The target was guanylate kinase from the Terrabacteria group.

Target sequence: MNKKGFVIIFSGPSGVGKGTICQELFKHPELNLAYSVSMTTREKRANEVEGVNYFFVDKARFQEAIANDELLEYAEFVGNYYGTPKQYCEEQTNQGKNVLLEIEVQGATQVLAKNINAVSIFLIPPSLAELESRIRGRKSEAEDVLQARLAKAADELPLQKNYDYVVVNNTVDQATNEIIAILKKEIAQR

Starting minibinder: MTLYERKEKLRKRYNKVMKKYKKIIKKELTKAGFSPEEIKKIVIAFFMVFRLPYKEDAKEIEEEEQ

The two are predicted to dock like this:
């Protein structure tokens, strides 16, 4: 019988670099991580695979999932709904896997409020000025979109007080190593 | 009883109490005419504050094992 795993709530302001660190964490098999596969109402793209990238559903099925309390969290983004299925997370943790939820702060707050068996980690930039520099370096967004993202990030930073751990993303390697140490400690305590 | 088992027992006890409060809050806000989406936001905000005593108690259990 496997020791039960836990959920890892991994969040932070938009543009802070969560995805890159998430990819690095999955290179560490000792963490026994499992991907979280979201449910979405967005149409599947040609290069995506059902049950791997997302569970693709229509709006009626998504509304049914909400009504039946099937989701840990959900949110609307650009006319489409996204949510984290409870059953998948429970199956993975019952098998001893630690489920990494890389999600936006709105969804993370929903999971935190449920007070499940979880470890929560908030990733922050070294400063708002550094975040701005990182976002501007991409040069792909209009100025008004950029300013909206920066304002949103500034509003989101105080949410760090609700998390078990706060990690500064100075470099990918430094932040990754800090998170690995946190997760190893939590695994050892359990 | 292990450290983890003590912390799990505490978490389940807090969640049981919070579940009772959730039912009461949802009932009263529904009577007051709040929409389901408004109620969801209010309940989440309310419970985020009430998680803090649980986290403090869990930390005390960890410190006792040192």
């Amino acid at each position: 019988m496997n020791k039960k795993g836990f959920v890892i709530i991994f969040s932070g302001p938009s543009g802070v670099g969560k995805g890159t660190i998430c990819q690095e964490l999955f290179k560490h098999p000792e963490l026994n991580l499992a991907y979280s596969v979201s449910m979405t109402t967005r149409e599947k793209r040609a290069n995506e695979v059902e049950g791997v990238n997302y569970f693709f559903v229509d709006k009626a099925r998504f509304q049914e999932a909400i009504a039946n309390d099937e989701l840990l969290e959900y949110a609307e983004f650009v006319g489409n709904y996204y949510g984290t299925p409870k059953q998948y997370c429970e199956e993975q943790t019952n098998q001893g896997k630690n489920v990494l939820l890389e999600i936006e702060v709105q969804g993370a707050t929903q999971v935190l409020a449920k007070n499940i068996n979880a470890v929560s980690i908030f990733l922050i930039p070294p400063s708002l000025a550094e975040l701005e520099s990182r976002i501007r370096g991409r040069k792909s967004e209009a100025e008004d979109v950029l300013q909206a993202r920066l304002a949103k990030a500034a509003d989101e930073l105080p949410l760090q007080k609700n998390y078990d751990y706060v990690v500064v993303n100075n470099t990918v390697d430094q932040a990754t190593n800090e998170i690995i140490a946190i997760l190893k400690k939590e695994i050892a305590q359990r | 009883m292990t450290l983890y088992e003590r912390k799990e027992k505490l978490r389940k006890r807090y969640n049981k109490v919070m579940k009772k409060y959730k039912k009461i809050i949802k009932k009263e806000l529904t009577k007051a005419g709040f929409s389901p989406e408004e109620i969801k936001k209010i309940v989440i905000a309310f419970f985020m504050v009430f998680r803090l005593p649980y986290k403090e108690d869990a930390k005390e259990i960890e410190e006792e094992e040192q």

All structures, and every verdict on whether a change helped, hurt or preserved binding, were computed rather than measured.

## Mutant 1: K7N/K40Y

The binder's K40 lay against target Y74 and Q110, while K7 had no lasting partner. K7N/K40Y was predicted to weaken binding greatly. No reliable complex emerged; a rigid ring may have fitted poorly where flexible lysine had lain, though neither change was tested alone.

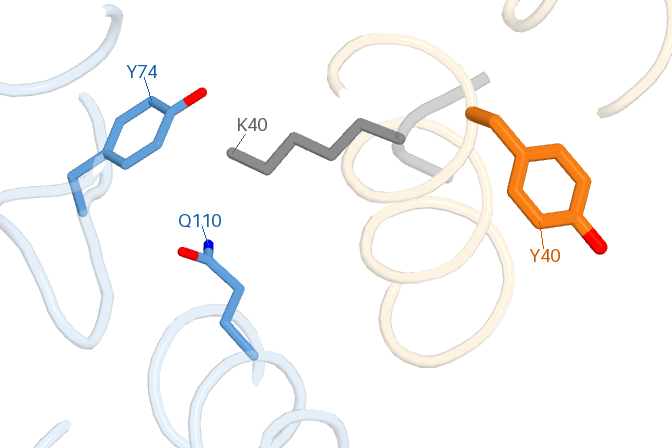
K40Y beside target Y74 and Q110, with the old side chain gray, the new one orange and target residues blue. The close-ups each come from a single predicted structure, whose polar contacts are dashed; the text counts only contacts that most of the models share.

## Mutant 2: N15T

N15T replaced an asparagine that hydrogen-bonded to the backbone and side chain of target N115. Predicted affinity fell steeply, and the binder's placement became uncertain. Threonine's branch next to the backbone may have suited this helical position poorly.

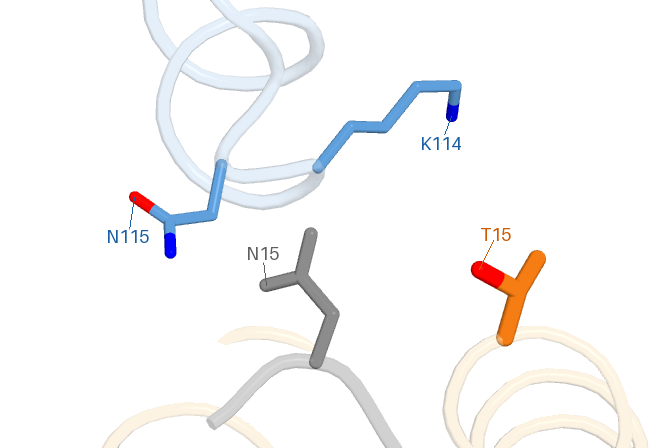
N15T, overlaid on the incumbent's pose, near target K114 and N115.

## Mutant 3: L3Y/I44M/F47L/E62T

Among the residues changed, I44 rested on target Q110, F47 grazed target A113, and L3 and E62 had no regular partners. The calculation strongly disfavored the combination. Without a dependable complex, the loss could not be traced to any one change.

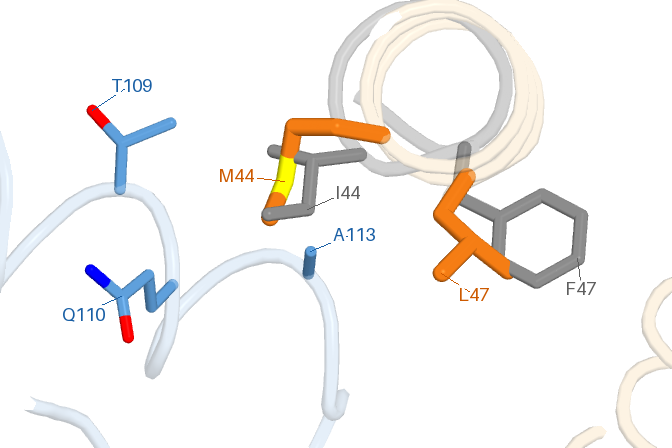
I44M and F47L with target T109, Q110 and A113.

## Mutant 4: F47L

F47L alone exchanged the ring grazing target A113 for a smaller aliphatic group. Computed binding went up, and this mutant became the incumbent. L47 settled against A113, suggesting that leucine fitted this small nonpolar patch better. Elsewhere, binder K55 traded its salt bridge with target D164 for hydrogen bonds to the target backbone at K161 and Y163.

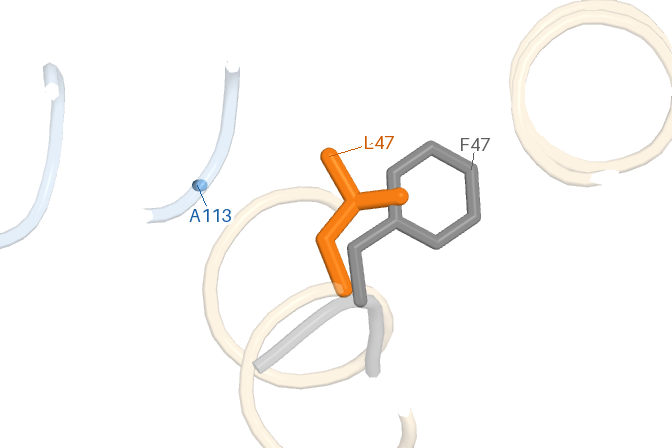
F47L beside target A113.

## Mutant 5: M48L

M48L shortened a side chain nestled among target T109, L112, A113 and N162. Predicted affinity was essentially unchanged, and the incumbent stayed. Leucine lost N162 but kept the rest, so nonpolar packing on this target helix probably mattered more than reach.

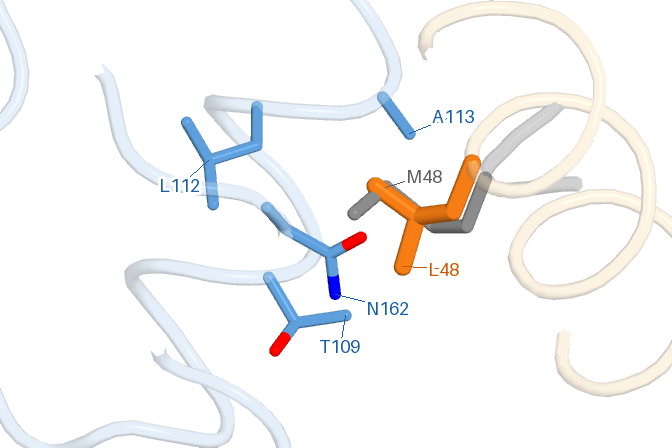
M48L among target T109, L112, A113 and N162.

## Mutant 6: E8Q/R51E

The binder's E8 only brushed target N117, whereas R51 leaned on target L112, hydrogen-bonded to N115 and the N162 backbone, and formed a salt bridge with D164. E8Q/R51E was far inferior by the score and gave no credible complex. Placing a negative charge near D164 was the likeliest cause, although it was not isolated.

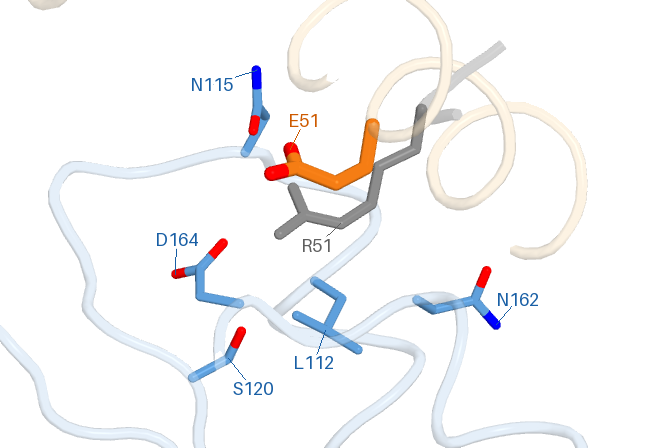
R51E, overlaid on the incumbent's pose, with target L112, N115, S120, N162 and D164.

## Mutant 7: E8R/K55L

E8R/K55L reversed a charge near target N117 and removed a lysine that touched target N162 and hydrogen-bonded to the backbone at K161 and Y163. The pair was predicted to strengthen binding and was carried forward. R8 found no steady partner, L55 lay against N162, and binder E62 gained a salt bridge with target K185. Nonpolar packing may have served position 55 better than exposed hydrogen bonds, but the two changes were not separated.

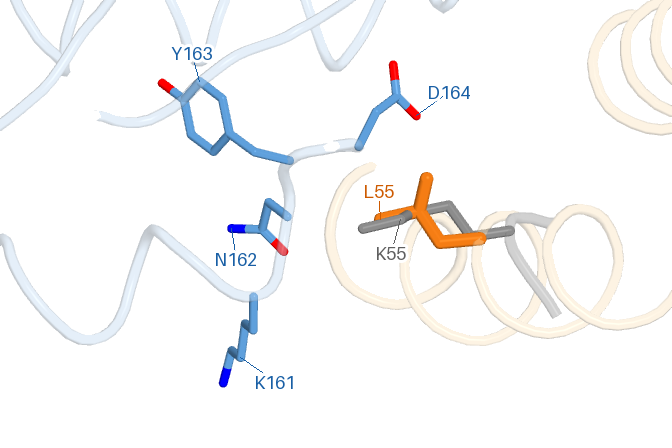
K55L with target K161, N162, Y163 and D164.

## Mutant 8: M48Q

M48Q put an amide where methionine touched target T109, L112, A113 and N162. Computed binding went down sharply, leaving no trustworthy arrangement. Since leucine had been tolerated, the probable cost was burying a polar group against a largely nonpolar surface.

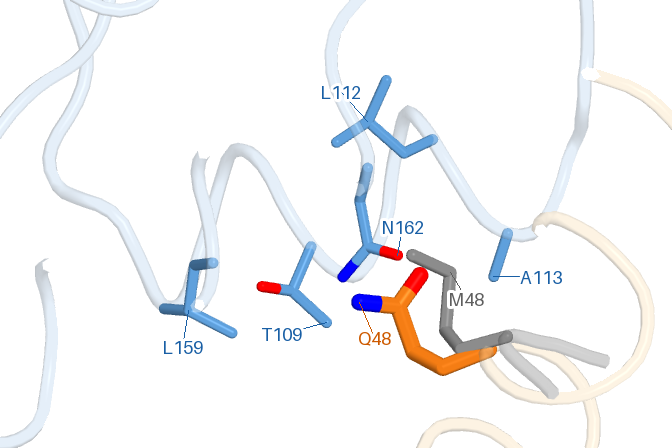
M48Q among target T109, L112, A113, L159 and N162.

## Mutant 9: N15S/M48L/L55K/E65D

Before these changes, N15 hydrogen-bonded to target N115, M48 covered the patch around target L112, L55 touched target N162, and E65 had no lasting contact. The mutant was heavily disfavored and could not be placed reliably. M48L had been neutral earlier, which cast suspicion on the other changes or their combination.

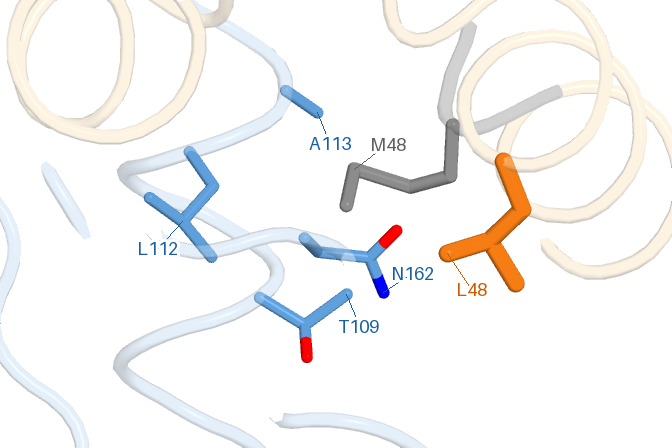
M48L, overlaid on the incumbent's pose, with target T109, L112, A113 and N162.

## Mutant 10: F46I/V49I/Y54F/L55K

The binder's F46 and V49 made no regular contact, while Y54 rested on target N115 and L55 on target N162. Changing all four lowered predicted affinity greatly. F54 still met N115, but K55 merely skimmed target K161, N162 and Y163, and binder L52 lost its hold on K161. Looser packing along this loop may have contributed, as may altered packing within the binder.

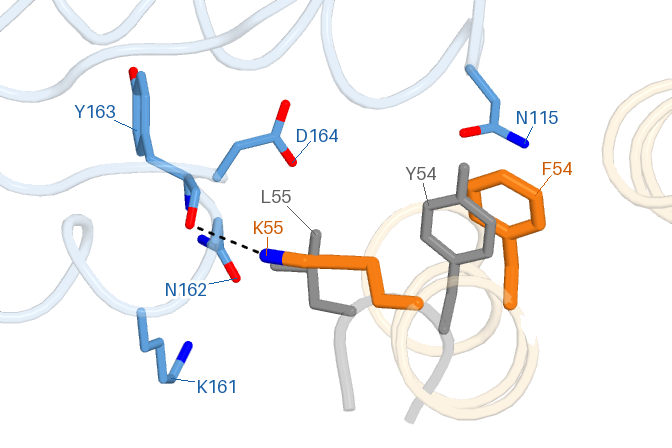
L55K and Y54F with target N115, K161, N162, Y163 and D164.

## Mutant 11: L52Q/K59R

L52Q/K59R changed a leucine lying on target K161 and a lysine without a steady partner. The mutant was about level by the score and was not retained. Q52 kept the packing and hydrogen-bonded to the K161 backbone, while R59 bonded to the backbone of target Y163. The new bonds perhaps only repaid the cost of displacing water.

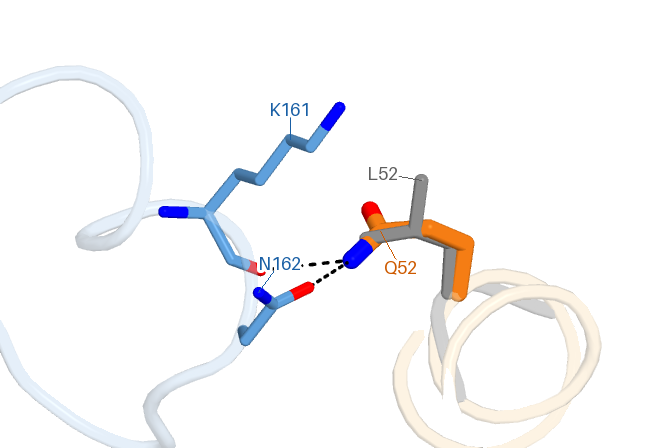
L52Q beside target K161 and N162.

## Mutant 12: Y54M

Y54M removed the ring resting on target N115. Computed binding scarcely moved, and the incumbent remained. Methionine touched N115 too, suggesting that a ring was unnecessary. Binder R51 meanwhile gained a salt bridge with target D164 but lost contacts with L112 and N115.

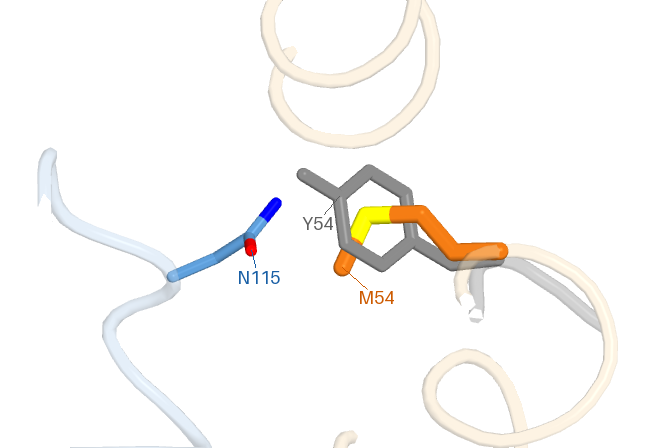
Y54M beside target N115.

## Mutant 13: M48L/L55K

Both M48 and L55 touched target N162, and M48 also covered T109, L112 and A113. M48L/L55K was predicted to weaken binding severely, with no convincing complex. The earlier tolerance of M48L pointed toward the loss of L55. Context probably mattered too, since this sequence differed from the tolerated mutant 5 only in carrying R8.

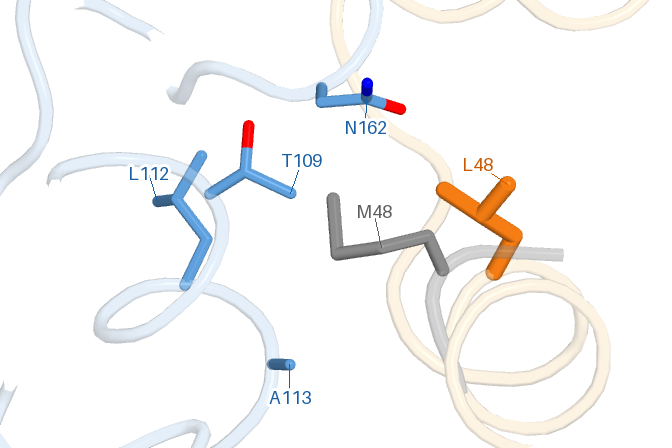
M48L, superimposed on the incumbent's pose, among target T109, L112, A113 and N162.

## Mutant 14: Y4F/R11Q

The binder's Y4 lay against target R190, and R11 stretched along target N115, I116 and N117. The calculation strongly disfavored Y4F/R11Q and found no reliable placement. Phenylalanine preserved the ring, so shortening R11 seemed the likelier cause, though this remained untested.

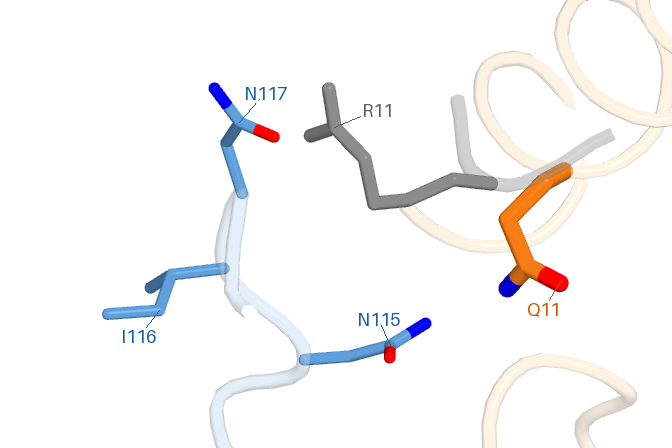
R11Q, overlaid on the incumbent's pose, with target N115, I116 and N117.

## Mutant 15: R8E/N15A/L52Q/E65A

Here N15 had hydrogen-bonded to target N115 and L52 had touched target K161, while R8 and E65 lacked steady partners. Predicted affinity rose, and the mutant became the incumbent. Q52 hydrogen-bonded to target N162 and the K161 backbone, E8 brushed target N117, and A65 stayed free. A15 only grazed target K114 and N115, but binder R11 gained hydrogen bonds to N115. Small, helix-favoring alanine may have allowed a fit that threonine did not, although no single change could be credited.

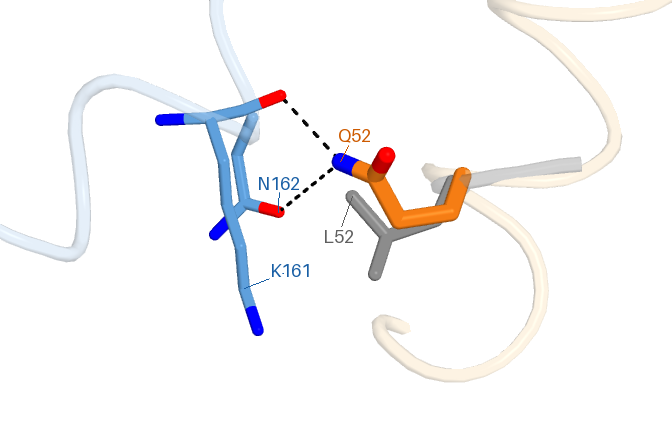
L52Q with target K161 and N162.

## Mutant 16: K7Y/Q52N

K7 now hydrogen-bonded to target Q189, and Q52 to target K161 and N162. K7Y/Q52N proved far inferior by the score, and no dependable complex formed. Asparagine may have been too short to reach the loop, or tyrosine a poor substitute beside Q189.

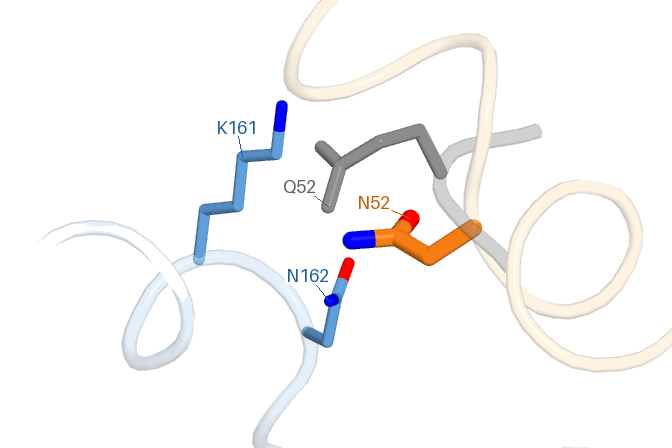
Q52N, overlaid on the incumbent's pose, beside target K161 and N162.

## The final design

Mutant 15 was the best overall, with predicted binding far stronger than at the start and a confidently modelled interface. It carried N15A/F47L/L52Q/K55L/E65A, position 8 having returned to glutamate.

Final sequence: MTLYERKEKLRKRYAKVMKKYKKIIKKELTKAGFSPEEIKKIVIAFLMVFRQPYLEDAKEIEEEAQ

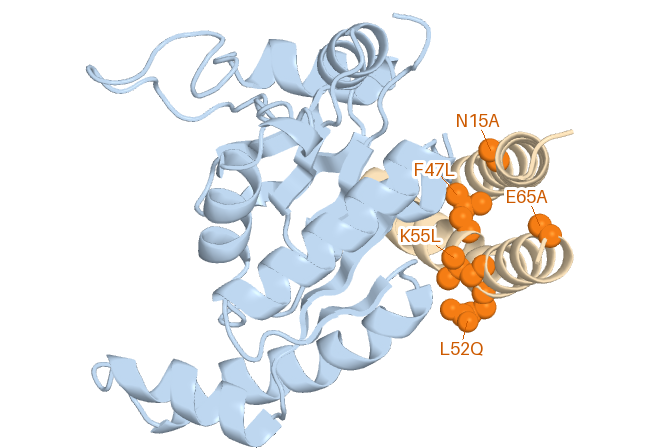
The final complex, with the target pale blue, the binder pale orange and side chains differing from the start as orange spheres.

## What the predictions favored

The predictions favored aliphatic side chains against the target helix spanning T109 to A113: leucine at binder position 47, the only gain isolated by a single change, and methionine at 48, where leucine was tolerated on its own. Along target K161 to D164, they favored a positive R51 and a nonpolar L55, with glutamine or leucine at 52. Around target N115, the preferred design offered a long R11, a small A15 and a sizeable packing residue at 54. It also kept binder K7 and K40 as flexible hydrogen-bond donors.

The clearest things to avoid were polar glutamine at 48 and branched threonine at 15. On evidence from combined changes only, the calculation also disfavored an acid at 51, a return to lysine at 55, shorter side chains at 11 or 52, and tyrosine at 7 or 40.